# Fitting a nanobody to the helical face of a transcriptional regulator

The surface this nanobody covers on its target, a transcriptional regulator, is built mostly from helices, with a few loop residues alongside. It mixes aromatic and other oily side chains with charges of both signs.

The target sequence: MELDKFKTMMNVRERMTYFLRFQRMAGSENQVTIDEEAWELVLPDQWNLSGEHEKAIREGLEIFAHDINKIENKRARKYFIIHYCYMRKKTVSECVEMAGTSSTSYHRYKQIAVLNFARIHQNGELEAYK

The starting nanobody: EVQLVESGGGLVQAGGSLRLFCAASGFTFSNYNMAWLRQAPGKRREWVAYIDTDGRTLYADSVRDRFTISRDNAKNTVSLQMNSLKPEDTAIYFCAAVQFTPRFALGHDFFYDHWGQGTQVTVSS

Modelled complex:
Amino acid sequence: MELDKFKTMMNVRERMTYFLRFQRMAGSENQVTIDEEAWELVLPDQWNLSGEHEKAIREGLEIFAHDINKIENKRARKYFIIHYCYMRKKTVSECVEMAGTSSTSYHRYKQIAVLNFARIHQNGELEAYK
Amino acid sequence: EVQLVESGGGLVQAGGSLRLFCAASGFTFSNYNMAWLRQAPGKRREWVAYIDTDGRTLYADSVRDRFTISRDNAKNTVSLQMNSLKPEDTAIYFCAAVQFTPRFALGHDFFYDHWGQGTQVTVSS
Repeated sequence: MELDKFKTMMNVRERMTYFLRFQRMAGSENQVTIDEEAWELVLPDQWNLSGEHEKAIREGLEIFAHDINKIENKRARKYFIIHYCYMRKKTVSECVEMAGTSSTSYHRYKQIAVLNFARIHQNGELEAYK
Repeated sequence: EVQLVESGGGLVQAGGSLRLFCAASGFTFSNYNMAWLRQAPGKRREWVAYIDTDGRTLYADSVRDRFTISRDNAKNTVSLQMNSLKPEDTAIYFCAAVQFTPRFALGHDFFYDHWGQGTQVTVSS
């Protein structure tokens, strides 16, 4: 069976909206942050959450941070994080500028990262086949 | 134009059975995990049953061994077979959909993307 790269990438795009939802639900004291030198997501040292939703929010953010940090190619991981993990929406042009590379290289490595994430995340459940 | 439409609710005597259906449209059904939740009068909505995209199921303790969730990806439907019904099962039953929910989020309606309008189930003694 042949991987459907387009559908797989769309599935990843949709899944990353859940990361942003969990960030919003966690509030300002419980944000997953970005190490812009290592290009890794960094979990809070301590979770300052209370109530019924605490475990769900923490589990969701931990899943995303651990899986995104498993993207092995640092350039690919950087472009993935630039594209999907900042709370402020960026245009594609802003993302390419922040990446410090050509548009072609940005999209090539972002695609590598997206497909890598799809293979890693939740036992490959986001991978679609033709 | 995402739609979840529940049907099959009604009045049934205690000890009886009822089968609920939920028809889905406007999204890629096979990418979504499906759940049934219920809300009794004056109470918070509670999770009842869940089925993932691979067909694996989970149940609330109060309904385990009495209720069975199933899905048909070819027909874009999910169903809930309810056996040995009790008066405390009386509620509005909601179908819900989500692509990703952590295990501890199953009981929290804030994590579901799409909801039906609900179908009333009334169990008389």

Every structure and binding effect described here is computed, not measured. Residues are numbered sequentially along each chain, without an antibody numbering scheme, and CDR1, CDR2 and CDR3 are the nanobody's binding loops. Each variant is made from, and compared with, the incumbent: the best design so far.

## 1. F104->T

Does binding survive F104->T intact? Yes, and it is predicted to improve.

The starting nanobody has no reliable placement on the target. With threonine at this CDR3 position it finds one: T104 rests against target A56 and hydrogen bonds to that residue's backbone and to target E59. A small side chain with a hydroxyl probably suits this polar spot better than a bulky ring. This variant becomes the incumbent.

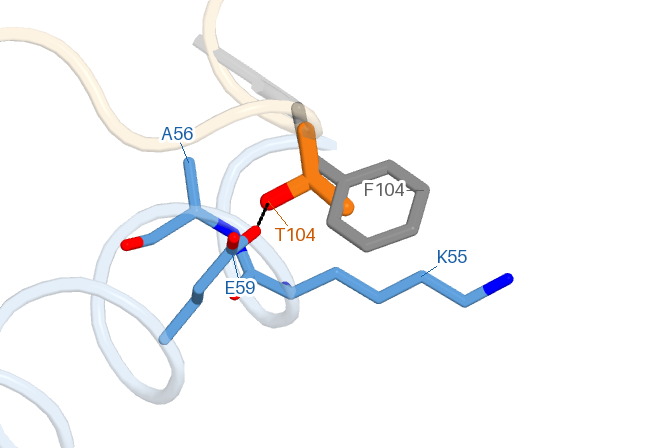
F104->T near target K55, A56 and E59, with the old side chain gray, the new one orange and target residues blue. Only one of the repeated predictions is pictured each time, with dashes for its possible hydrogen bonds; the text goes by what most predictions agree on, which may be fewer bonds.

## 2. F111->Y

Is F111->Y something I'd regret ordering? Not really; predicted binding is about the same.

In CDR3, F111 lies against target F22, M25, A56 and I57. Tyrosine loses I57 but hydrogen bonds to target H53 and, through its backbone, to target R21. The trade appears even, and the incumbent keeps F111.

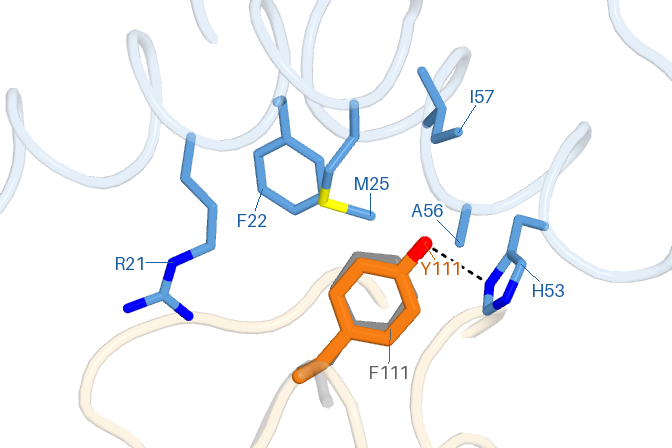
F111->Y with target R21, F22, M25, H53, A56 and I57.

## 3. D113->L

Is the D113->L variant a stronger binder? No, it is predicted to be far weaker.

D113, in CDR3, forms a salt bridge with target R21 and both touches and hydrogen bonds to target Y18. Leucine can make neither polar interaction, which may be why the variant has no convincing bound position. D113 stays.

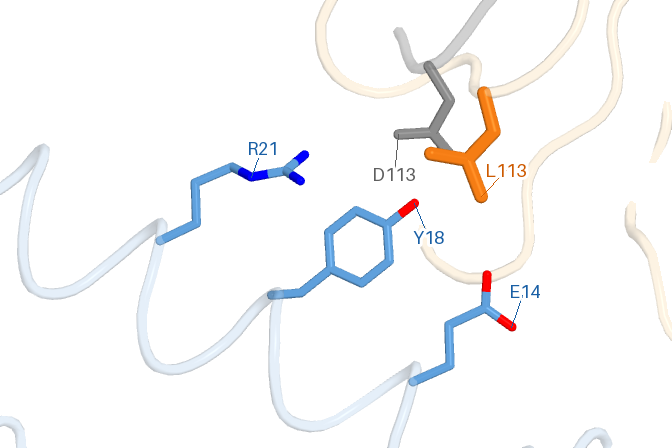
D113->L with target E14, Y18 and R21.

## 4. P102->L

What is the net effect of P102->L on binding? A large predicted gain.

At this CDR3 position, proline and leucine both touch target F22 and E59, so the direct contacts don't explain it. Elsewhere, binder R44 now meets target E52, and binder F110 meets target F22. Binder F100 loses target F22 and I63, and binder T104 loses its backbone hydrogen bond to target E59. Replacing rigid proline may let the loop resettle while keeping an oily side chain in place. L102 is carried forward.

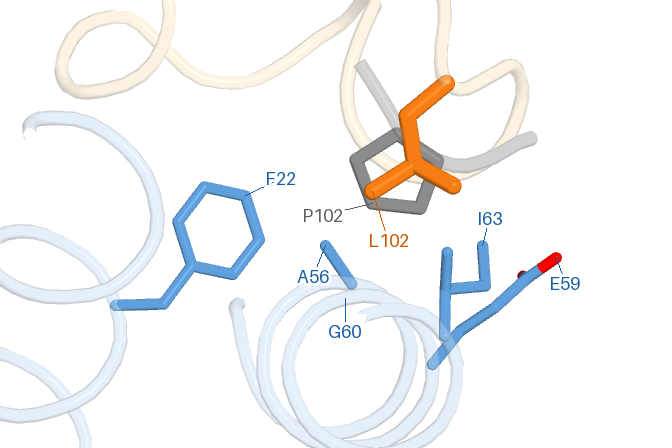
P102->L with target F22, E59, G60 and I63.

## 5. F100->V

Does binding survive F100->V intact? No, it is predicted to weaken sharply.

The ring of F100, in CDR3, nestles among target R15, Y18, F64 and Q122. With valine, the nanobody has no dependable pose. Valine is hydrophobic too, but probably too short to span those neighbours. F100 stays.

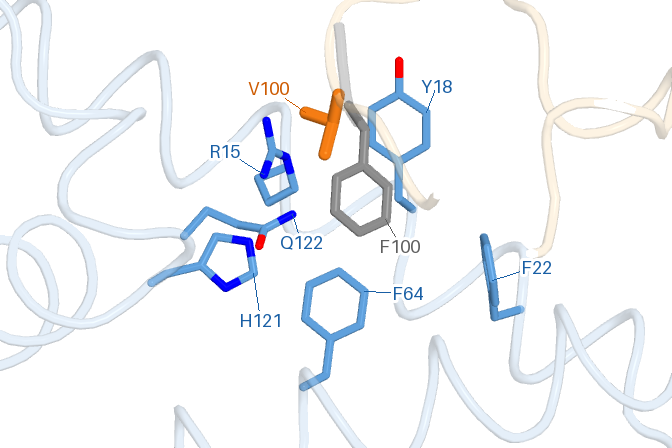
F100->V laid onto the earlier design's pose, with target R15, Y18, F64 and Q122.

## 6. L102->Y

Would I regret ordering L102->Y? Probably; modelled binding gets much worse.

Binder L102 sits against target F22 and E59, whereas the tyrosine variant cannot be placed with confidence. A long, rigid ring may be more than this space accommodates. The incumbent keeps leucine.

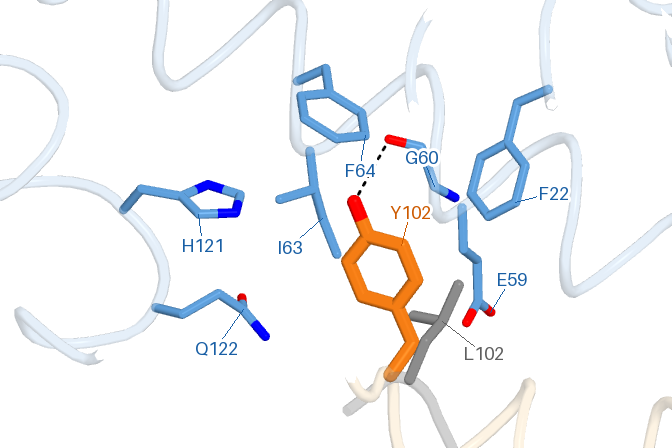
L102->Y with target F22, E59, I63 and F64.

## 7. N31->F

Is the N31->F variant a stronger binder? No, it is expected to be weaker.

N31, in CDR1, only grazes target K7, while phenylalanine leans against it. The added contact doesn't explain the loss, though an oily ring may be a poor partner for this charged spot. The substitution is dropped.

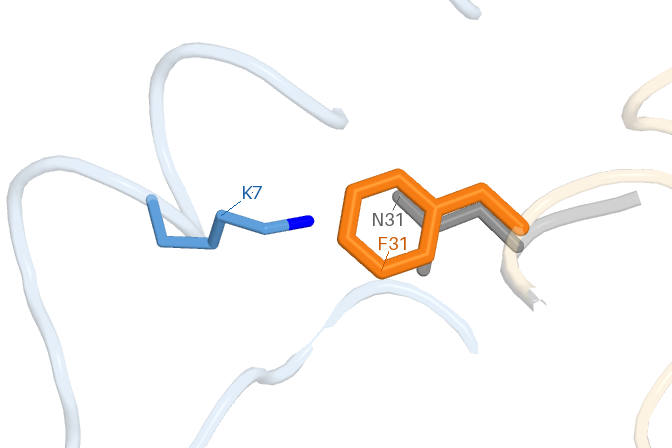
N31->F with target K7.

## 8. N31->E/D52->K

What is the net effect of giving the incumbent N31->E/D52->K? A gain in predicted binding.

Where binder N31 brushes target K7, E31 forms a salt bridge with it. In CDR2, D52 has no steady target contact, and K52 just reaches target E125. Both substitutions bring opposite charges together, which plausibly helps, but neither can be credited alone. Both join the incumbent.

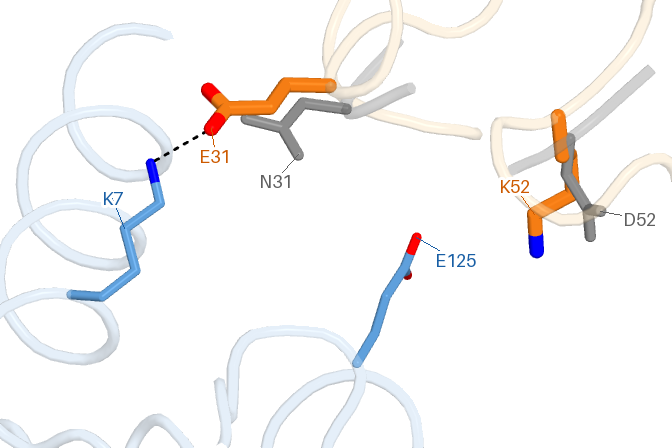
N31->E/D52->K with target K7 and E125.

## 9. L102->G

Does binding come through L102->G intact? No, the prediction is far weaker binding.

In the incumbent, L102 touches target F22. Glycine removes that side chain and loosens the backbone, and no clear pose remains. Taken with proline and tyrosine, this suggests the position prefers a medium-sized, adaptable hydrophobic side chain. L102 stays.

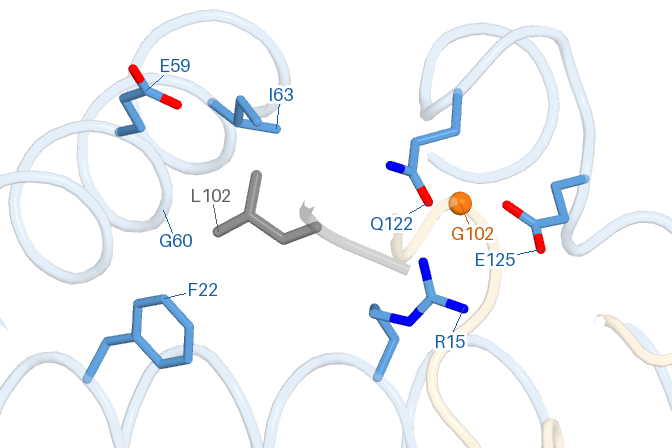
L102->G laid onto the earlier design's pose, with target F22, E59 and I63.

## 10. F100->L/F110->M

Is F100->L/F110->M an order I'd regret? Probably; computed binding falls steeply.

Binder F100 contacts target R15, Y18, F64 and Q122. Further along CDR3, F110 lies against target R21, F22, M25 and H53, with a backbone hydrogen bond to R21. The variant has no trustworthy placement. Flat rings may fit better than flexible oily chains, but the two effects cannot be separated. Neither substitution is kept.

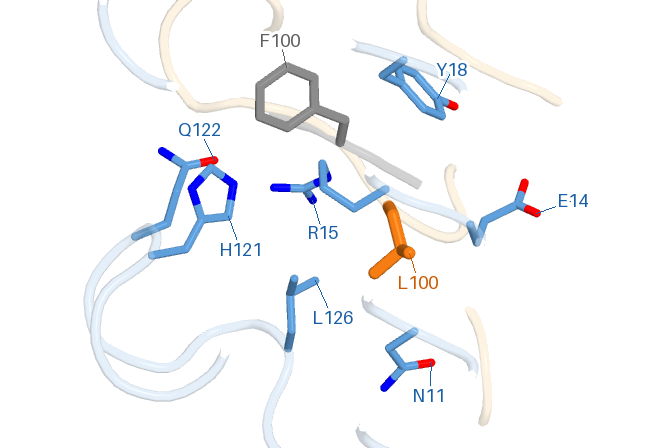
F100->L with target R15, Y18, H121 and Q122.

## 11. Q99->I

Does Q99->I make a stronger binder? No, a much weaker one is predicted.

Q99, in CDR3, rests on target Y18 and makes backbone hydrogen bonds to target R15 and Y18. Isoleucine has the same backbone groups, yet the pose becomes uncertain. Its branching close to the backbone may distort the loop. Q99 stays.

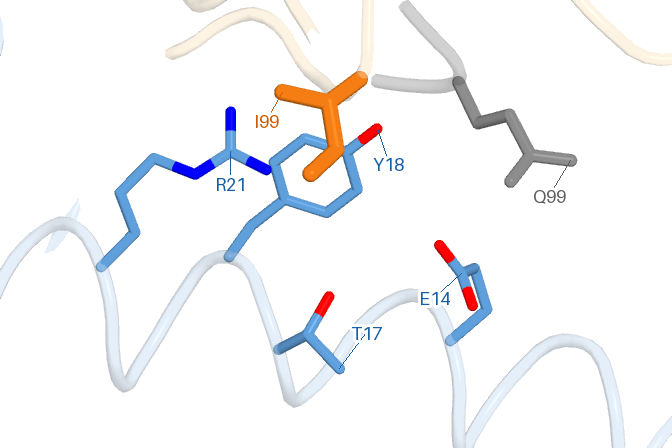
Q99->I laid onto the earlier design's pose, with target E14, T17, Y18 and R21.

## 12. F100->E

On balance, what does F100->E do to binding? It brings a large predicted loss.

Glutamate could in principle pair with target R15, but no reliable complex emerges. A charge apparently cannot replace the ring's packing against target R15, Y18, F64 and Q122. The incumbent is unchanged.

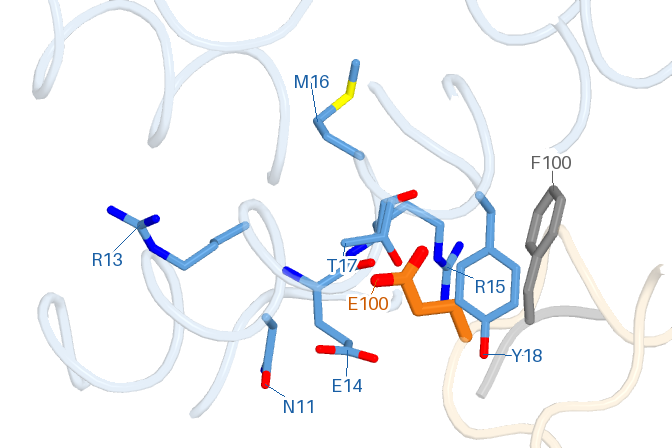
F100->E laid onto the earlier design's pose, with target E14, R15 and Y18.

## 13. T104->E/H108->F

Does binding survive T104->E/H108->F intact? No, it is expected to weaken greatly.

In the incumbent's CDR3, T104 touches target K55 and A56 and hydrogen bonds to target E59, while H108 touches target E52 and H53 and hydrogen bonds to the latter. The variant has no settled pose. Glutamate may repel target E59, and phenylalanine cannot make histidine's hydrogen bond; either or both could be responsible. Both are dropped.

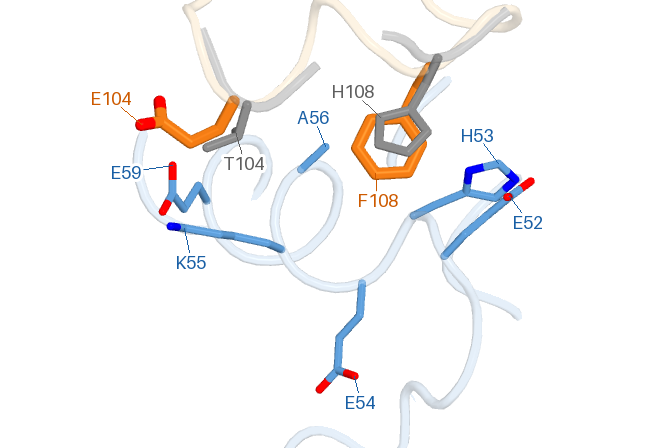
T104->E/H108->F laid onto the earlier design's pose, with target E52, H53, K55, A56 and E59.

## 14. D113->E

Would I regret ordering D113->E? Probably; predicted binding is far worse.

Glutamate keeps aspartate's packing and hydrogen bond with target Y18 and no longer sits close to the like charge of target E14, but it loses the salt bridge to target R21. Binder Q99 and F111 also stop packing against target Y18 and F22, respectively. With leucine faring badly too, both charge and length seem to matter. D113 stays.

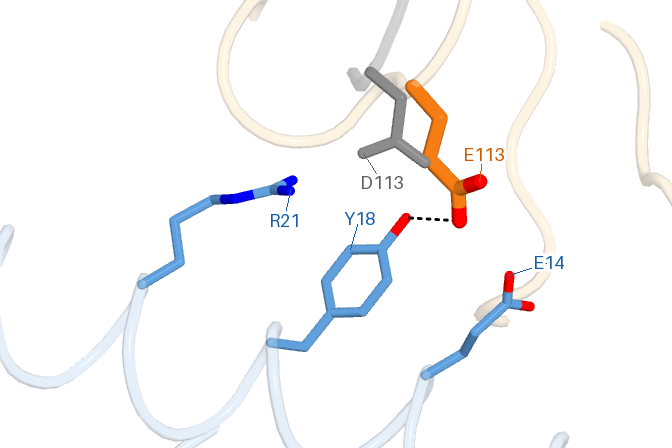
D113->E with target E14, Y18 and R21.

## 15. V98->Y

Is the V98->Y variant a stronger binder? No, it is modelled as far weaker.

V98, early in CDR3, touches target Y18, and tyrosine leaves the nanobody's placement in doubt. Binder Q99, F100 and D113 already surround that target ring, so there may be no room for a larger neighbour. V98 stays.

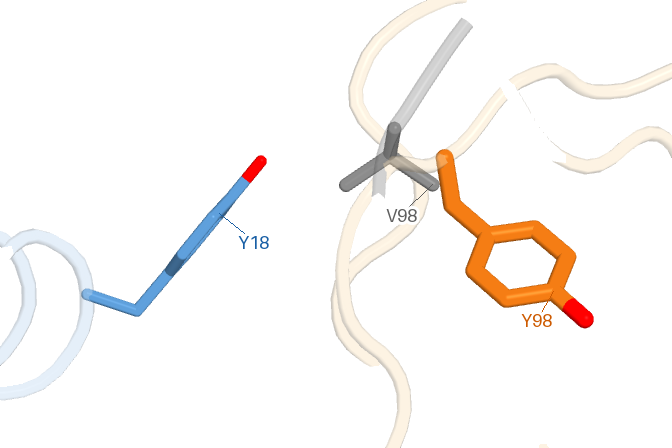
V98->Y with target Y18.

## 16. F100->S

What is the net effect of F100->S? A large loss in predicted binding.

Small, polar serine replaces the ring that spans target R15, Y18, F64 and Q122, and no credible pose results. Like valine and glutamate, it probably offers too little packing surface. The incumbent stands.

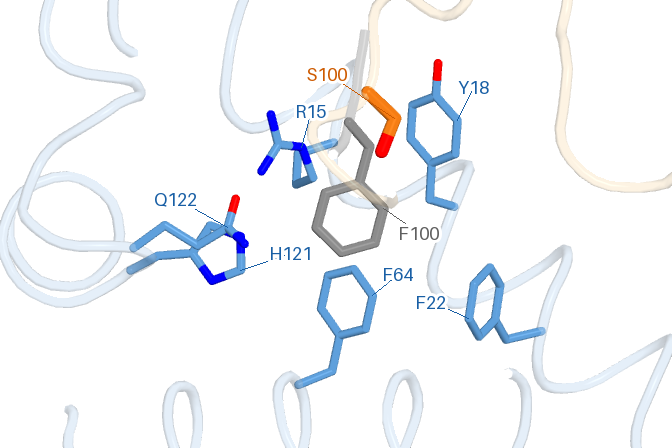
F100->S laid onto the earlier design's pose, with target R15, Y18, F64 and Q122.

## What this target wants from a binder

The best design overall is variant 8, which carries N31->E/D52->K/P102->L/F104->T relative to the start. It is predicted to bind far better than the starting nanobody, with moderate confidence in the modelled interface.

Its sequence: EVQLVESGGGLVQAGGSLRLFCAASGFTFSEYNMAWLRQAPGKRREWVAYIKTDGRTLYADSVRDRFTISRDNAKNTVSLQMNSLKPEDTAIYFCAAVQFTLRTALGHDFFYDHWGQGTQVTVSS

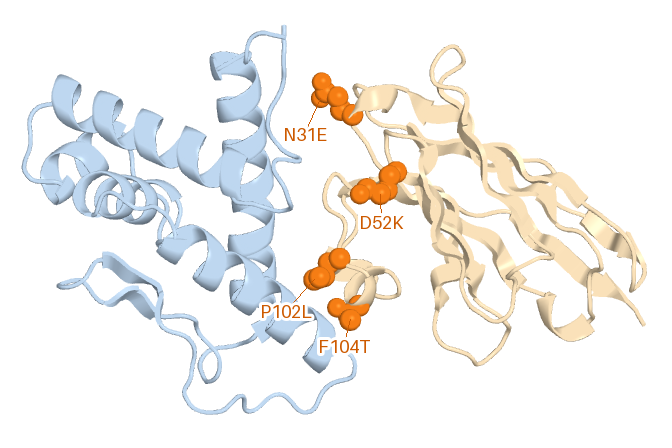
The final complex, with the target pale blue, the binder pale orange and side chains that differ from the start as orange spheres.

CDR3 carries most of the interface. Around target R15, Y18 and R21, the predictions favor a compact V98, an unbranched Q99, an aromatic F100 and a short, acidic D113. Against target F22, they favor a medium-sized hydrophobic residue at binder position 102, alongside the rings of F110 and F111; tyrosine serves about as well at 111.

The polar parts of the site appear to want polar partners: binder T104 for target E59, binder H108 for target H53, and framework R44 in a salt bridge with target E52. Binder E31 and K52 are favored as a pair, facing target K7 and E125. Binder H108 and F110 are never changed alone and R44 is never changed, so their individual importance is less certain.

The predictions argue against removing the binder's ring at 100, placing large rings at 31, 98, 102 or 104, using isoleucine at 99 or glycine at 102, and making 113 longer or oily. On this surface, size and reach seem to matter as much as chemical class.